The target is the excreted virulence factor EspC (Type VII ESX diderm) from Pseudonocardiaceae.

Target sequence: MTDLSAAYEALRADAVRWDEAADALEEPRRALDGLHLGPPELSKWAVKAGLDQTYLQARTTMGDMIGKASETFRLISETLRQAADTYQREEEANLHTLKNTTK

Starting minibinder sequence: MKKEEKIIKLIKSEPKIDEALDYLDEMLEFLKEFYDFFKDVKENLEDYDSEEALEIMQEIIDFLVDFADDLEKNEEKLEEAKEILLEFLE

A model of the two together, with the target as the first chain:
Amino acid sequence: MTDLSAAYEALRADAVRWDEAADALEEPRRALDGLHLGPPELSKWAVKAGLDQTYLQARTTMGDMIGKASETFRLISETLRQAADTYQREEEANLHTLKNTTK
Amino acid sequence: MKKEEKIIKLIKSEPKIDEALDYLDEMLEFLKEFYDFFKDVKENLEDYDSEEALEIMQEIIDFLVDFADDLEKNEEKLEEAKEILLEFLE
């Protein structure tokens, strides 16, 4: 099963890599959601300067970036799996047709 | 159009791979800027803010360093994945 499987197995292996990359973002995103900075821990001066709001905006921006990257990585993985499935079906159909002809 | 050409065209018409790598680069740049900002803010507040606030700021700084290291490793892995895919499409 070497030549028939090599191309679509490579695509599936690659799809796994993209899924693993998306999985690797879950822990940082969860950790980020638990990192709070604001009153009462922050001084009145820091709050008056807007540090809590600046941090909140930065954390939100970071979360959005992680979400977009994760969604894109999963989409790439699914595209590669669909390509592998299509390639495999074409090779199996050609093999099946050849067997019926030689019968 | 041959099915092999259709599969290759499907993969090549998907610009998501470069976009995904750009997202990693954008996150890395953001992390470095935020790290520099927060380190500077923490230094300026060392004599004025509570010890609890300074500890939280340090936790945020440590998270940014760890996340940036993980993103760099992730980017290297995905650059290899992209190279394999491009070789397949040629």

All structures and binding outcomes below were computed, and none was measured.

The first candidate carried Y48D, in the loop between the binder's helices, where the tyrosine only grazed target S43. With this mutation, the binder's predicted hold on the target tightened. The aspartate made no lasting contact with the target, so the contacts did not explain the gain; perhaps a small polar residue suited the loop better. The candidate became the parent sequence, the design on which further mutations were made.

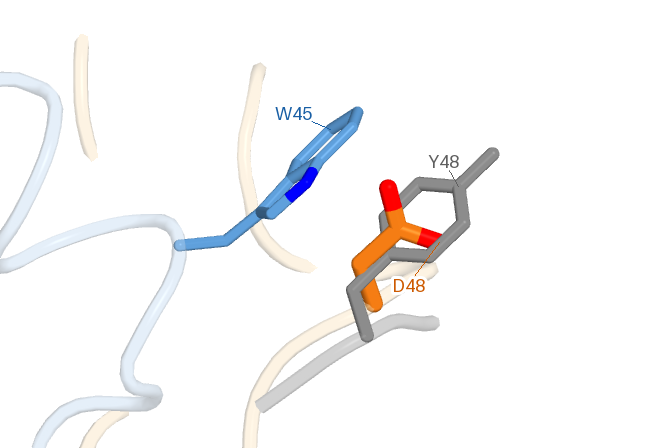
Y48D beside target W45, with the old side chain in gray, the new one in orange and the target's residues in blue. Here and below, any dashes link polar atoms that lie close in one sampled model; the text goes by what most predictions agree on, which may be fewer bonds.

L78E put a charge on binder helix 2, where the leucine rested against target W18 and A21. What it did to predicted binding, relative to the parent sequence, was reduce it. The glutamate kept target W18 but lost A21, and probably paid a price for bringing a carboxylate onto a nonpolar patch. The leucine stayed.

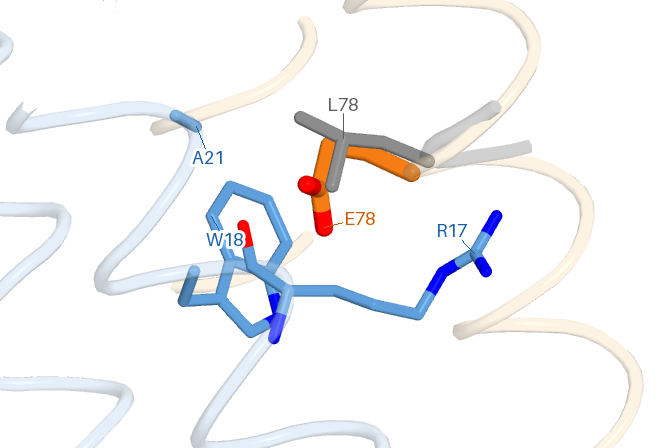
L78E with target R17, W18 and A21.

M57Q replaced a helix 2 methionine that lay against target L37. Basically, it pushed predicted binding sharply downward, and it was dropped. The binder could no longer be placed reliably on the target, so no new contacts could be read. Glutamine is close to methionine in length, which suggested that the polar amide was the problem.

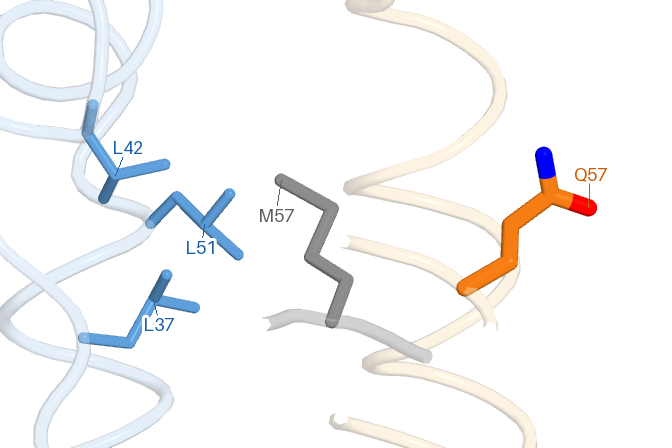
M57Q, overlaid on the earlier design's pose, with target L37, L42 and L51.

L78F exchanged the helix 2 leucine touching target W18 and A21 for an aromatic residue. Against the parent sequence, the prediction came out far worse, and leucine was again retained. The ring kept both partners and reached target F73, but binder F38 lost target L51. Extra bulk may have disturbed the fit farther along the interface, outweighing a local gain.

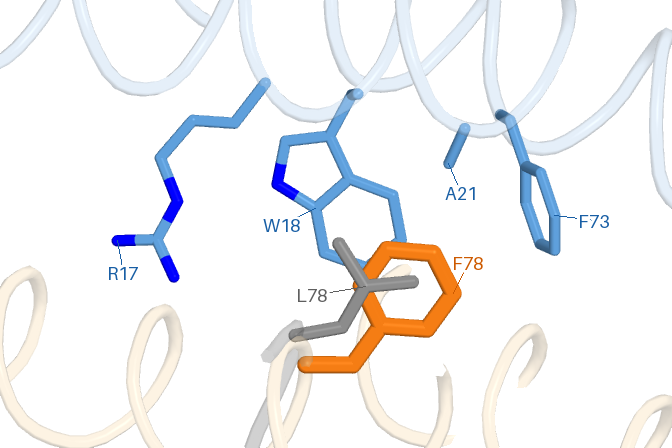
L78F among target R17, W18, A21 and F73.

L10I altered the branching of a helix 1 side chain that met target A83. The calculation suggested essentially unchanged binding, so the mutation was not kept. Isoleucine only brushed target A83, which implied that close contact there mattered little.

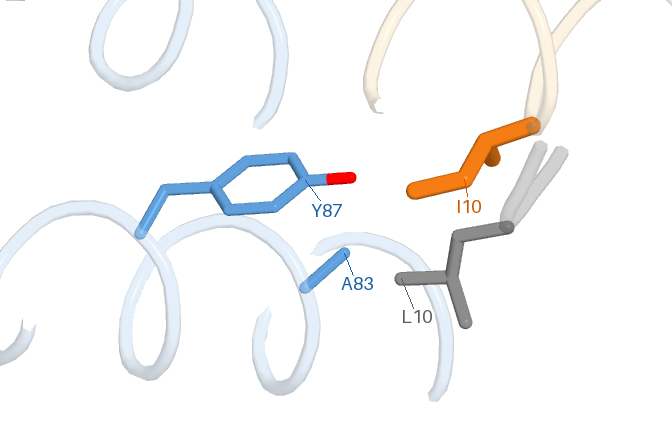
L10I with target A83 and Y87.

L45P changed a loop leucine that was in faint contact with target A46 and L51. With proline there, the modelled hold loosened greatly, and the candidate was discarded. The proline had no stable target partner, and the binder sat in a different pose. Proline restricts the backbone and lacks an amide hydrogen, so it may have distorted the turn that positioned the helices.

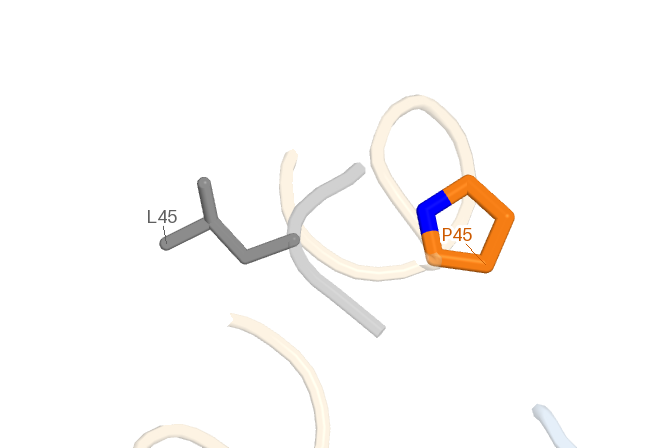
L45P, with the old binder overlaid on the new pose and no target residue near enough to draw.

A81V enlarged a helix 2 alanine that touched target R17. Its effect on computed binding was a large reduction, and the parent sequence stood. Valine met target D14 and L80 instead, while binder I17 lost target I76 and binder Y23 lost target K68 and A69. A β-branched side chain may have fitted awkwardly here, at the expense of helix 1.

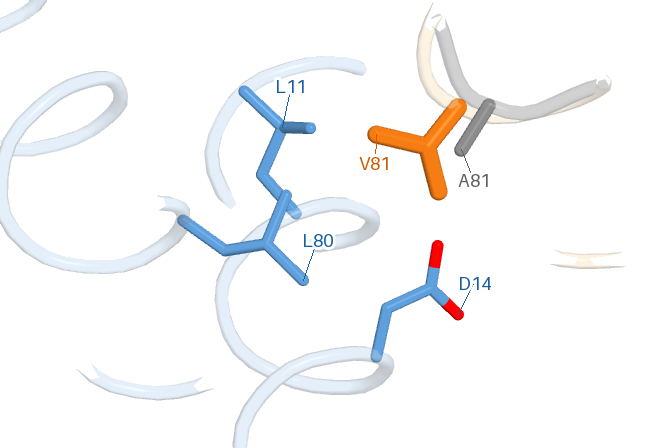
A81V with target L11, D14 and L80, the old binder overlaid on the new pose.

K16V+A81D changed both helices: the helix 1 lysine had skimmed target I76, and the helix 2 alanine had touched target R17. In short, the pair pushed predicted binding upward, and both mutations entered the parent sequence. The valine lay against target L75 and T79. The aspartate met target D14 and L80 and hydrogen-bonded to target W18, despite sharing D14's negative charge.

The pose also shifted. Binder A20, F34 and F38 gained target I76, T61 and A58, respectively, while binder I17 and A20 left target W18, and A20 also left target F73. The hydrogen bond, which a valine side chain cannot make, might explain the contrast with A81V, but neither mutation was tested alone.

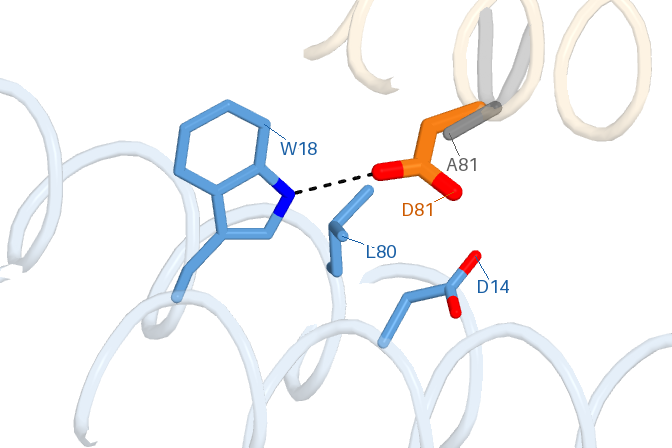
A81D with target D14, W18 and L80, the old binder overlaid on the new pose.

L24A+F63Y shortened a helix 1 leucine touching target F73 and added a hydroxyl to a helix 2 ring touching target M62 and I66. Compared with the parent sequence, the prediction was far worse, and neither mutation was kept. No dependable pose emerged. Lost nonpolar packing, a buried hydroxyl or both could have been responsible.

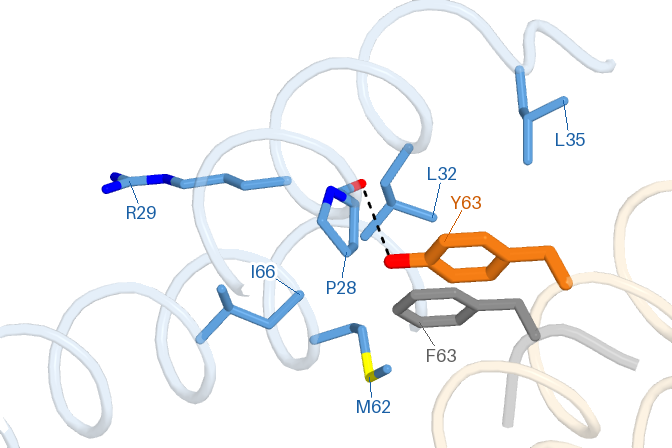
F63Y among target P28, R29, L32, L35, M62 and I66.

F34Y+F67R changed a helix 1 phenylalanine lying on target A58, T61 and M62, and a helix 2 phenylalanine lying on target L25 and I66. The expected hold on the target was about the same, and the pair was not adopted. Tyrosine kept the old partners, arginine moved to target P28, and binder Y23 gained a hydrogen bond to the backbone of target M65. Both mutations may have been tolerated, or their effects may have cancelled.

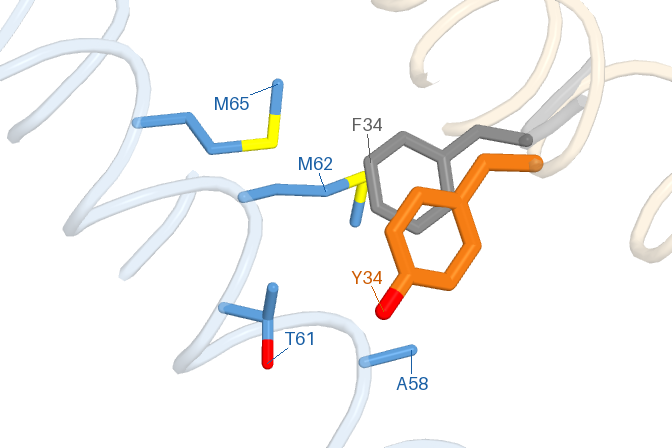
F34Y with target A58, T61, M62 and M65.

V16H+I17T made neighbouring helix 1 positions more polar; the valine had contacted target L75 and T79, and the isoleucine target T79. What this did to modelled binding was cut it steeply, so the parent sequence was retained. Neither new residue held a steady contact, and the pose shifted. Binder K6 lost target Y87, and binder F38 and F63 lost target M62. This stretch probably needed nonpolar packing, although the blame could not be assigned to either position.

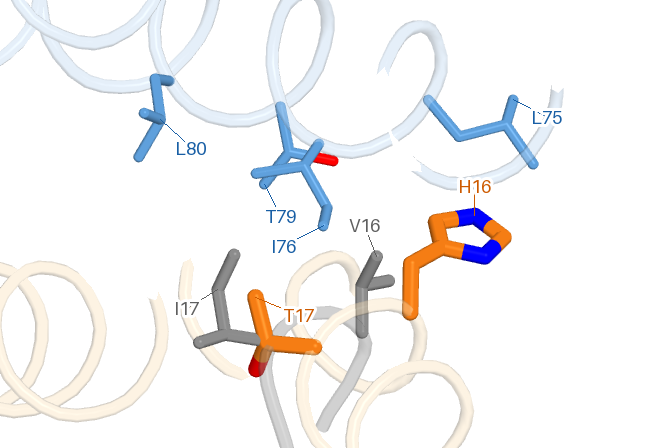
V16H+I17T with target L75, I76, T79 and L80.

F30T removed a helix 1 ring that leaned on target M65. Basically, it moved predicted binding nowhere, and it was set aside. Threonine still reached that methionine, although binder K6 lost target Y87 and binder F63 lost target M62. A large aromatic residue seemed unnecessary here.

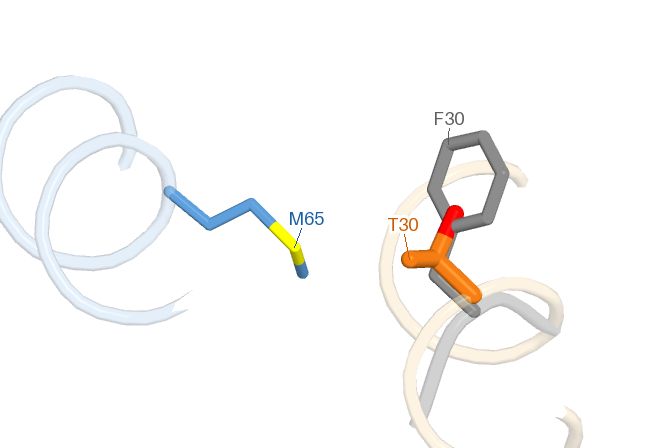
F30T beside target M65.

F88M lay near the end of helix 2, where the ring contacted target A7, Y8, L11 and Y87. The evaluation pointed to similar predicted binding, and phenylalanine stayed. Methionine kept only target L11 and Y87, so a flexible nonpolar chain apparently covered enough of this patch.

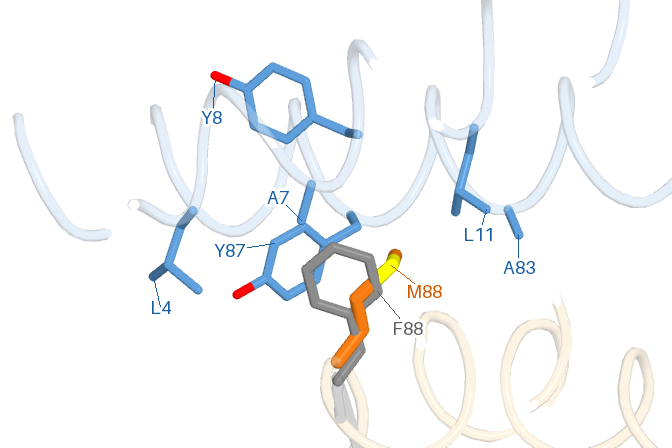
F88M among target L4, A7, Y8, L11, A83 and Y87.

I84L swapped a helix 2 isoleucine touching target L11 for its isomer. The computed hold was essentially unchanged, and the swap was not carried forward. Leucine kept the same partner, while binder K77 lost its packing against target D14. Either aliphatic shape appeared to serve.

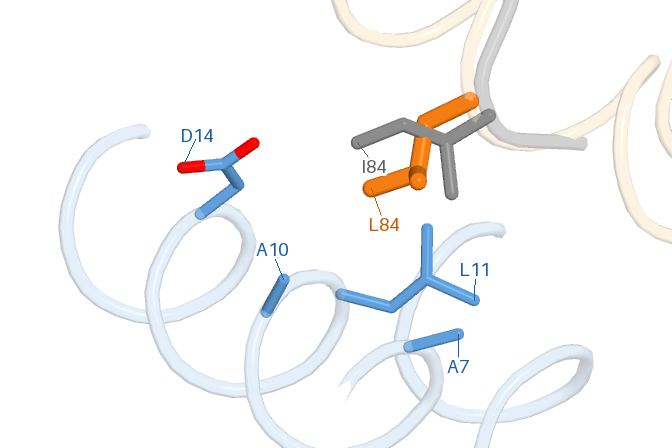
I84L with target A7, A10, L11 and D14.

F63L put a smaller, still nonpolar residue in place of the helix 2 ring that contacted target M62 and I66. What it did to predicted binding was improve it, and this candidate became the parent sequence. Leucine settled against target P28, A31 and L32. Binder I56, I60 and F67 gained target L35, L32 and A69, respectively, though binder K6 lost target Y87. The smaller side chain probably let helix 2 seat more closely. That reading also fitted the poor result of L24A+F63Y, without proving tyrosine responsible.

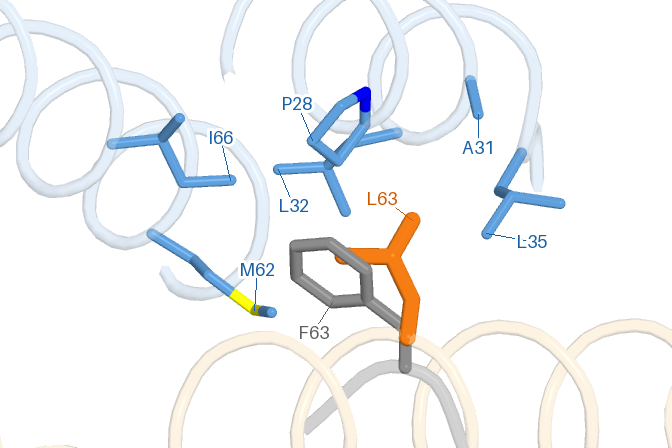
F63L among target P28, A31, L32, L35, M62 and I66.

F88M was then tried on this new parent sequence, in which the helix 2 ring touched target L4, A7 and Y87. Set side by side, the two designs were about equivalent in predicted binding, and the mutation was not kept. Methionine contacted target A7, Y8, L11 and Y87. Binder K3 lost its salt bridge to target E90, and binder K6 its packing against target T86 and E90. Again, nonpolar coverage seemed sufficient without a ring.

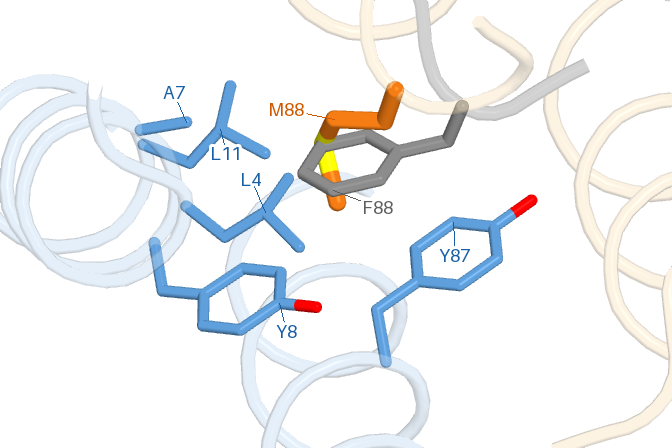
F88M with target L4, A7, Y8, L11 and Y87.

A20R placed a long, charged side chain on helix 1, where alanine touched target I76. The calculation suggested no real change in binding, so alanine remained. Arginine stretched across target T72, L75 and I76, while binder Y23 gained target T72 and binder L85 gained target L11. However, binder V16 lost target L75, binder K6 lost target T86, and binder K3 lost its salt bridge to target E90. The gains and losses may have balanced.

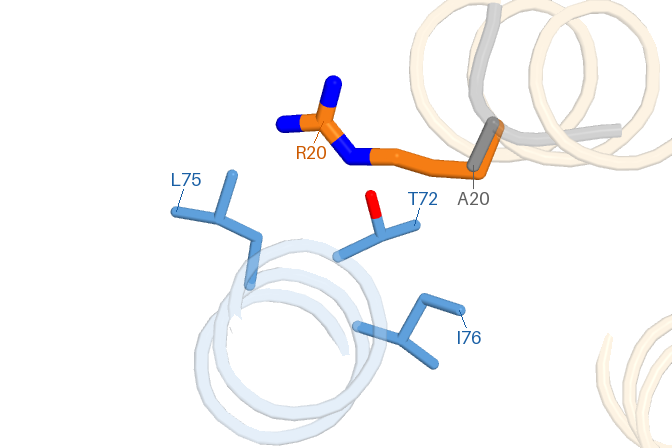
A20R with target T72, L75 and I76.

K6E reversed a charge early in helix 1, where lysine lay against target T86 and formed a salt bridge with target E90. With glutamate, the predicted hold stayed about level, and the parent sequence was kept. The new side chain hydrogen-bonded to target T86 and formed a salt bridge with target R89. The target's adjacent opposite charges probably allowed either sign to find a partner.

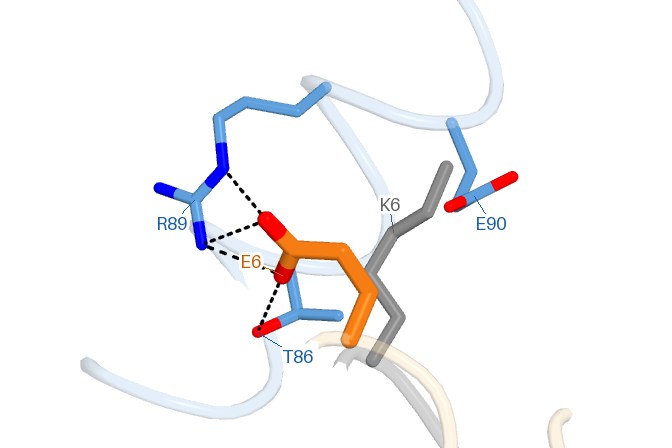
K6E with target T86, R89 and E90.

E52R reversed the charge of a helix 2 glutamate that touched the similarly charged target E41. It did essentially nothing to expected binding and was not adopted. Arginine still touched target E41 but formed no salt bridge, and binder K3 lost its bridge to target E90. The original repulsion may have been weak, perhaps because water screened it.

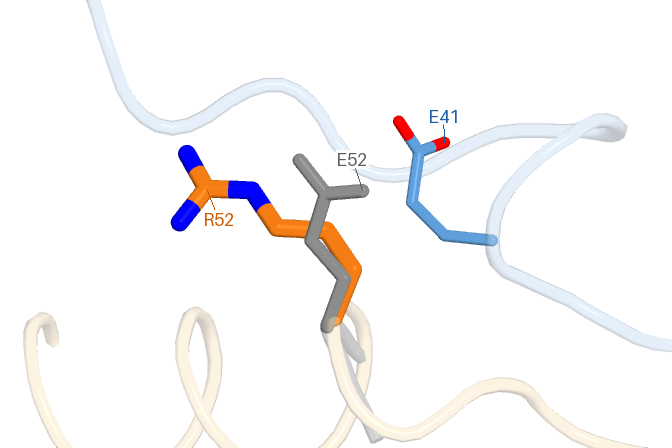
E52R beside target E41.

The best design overall carried K16V+Y48D+F63L+A81D. Its predicted binding was far better than that of the starting design, and its interface was modelled with confidence.

Final sequence: MKKEEKIIKLIKSEPVIDEALDYLDEMLEFLKEFYDFFKDVKENLEDDDSEEALEIMQEIIDLLVDFADDLEKNEEKLEEDKEILLEFLE

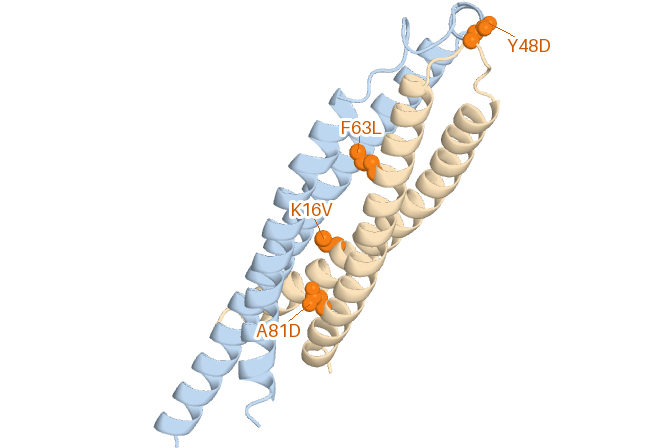
The whole final complex, with the target in pale blue, the binder in pale orange and the side chains that differ from the start as orange spheres.

Taken together, the predictions favored two helices presenting a long, closely fitted nonpolar face to EspC. On binder helix 1, V16, I17 and A20 covered target L75, I76 and T79, while binder M27, L31, F34, F37 and F38 followed the target from T54 to A69. On binder helix 2, I56, M57, I60, L63 and F67 met a surface that included target L25, P28, L32, L35, L37 and Y55. Several of these positions were never mutated, so their importance rested on the modelled contacts alone.

The clearest preferences on the binder were for methionine over glutamine at 57, leucine over phenylalanine at 63 and 78, and aspartate over tyrosine at loop position 48. Valine at 16 was favored together with an aspartate at 81 that hydrogen-bonded to target W18. Binder D49 and S50 supplied further hydrogen bonds, to target S43 and E41. Binder positions 6, 10, 20, 30, 52, 84 and 88 accepted the substitutions tried, with no clear benefit.

The predictions argued against a polar residue at binder position 57, a negative charge or added bulk at 78, proline at 45 and valine at 81, as well as the pairs V16H+I17T and L24A+F63Y. Extra local contacts were not enough: the favored side chains appeared to be those that also let the rest of both helices sit well on the target.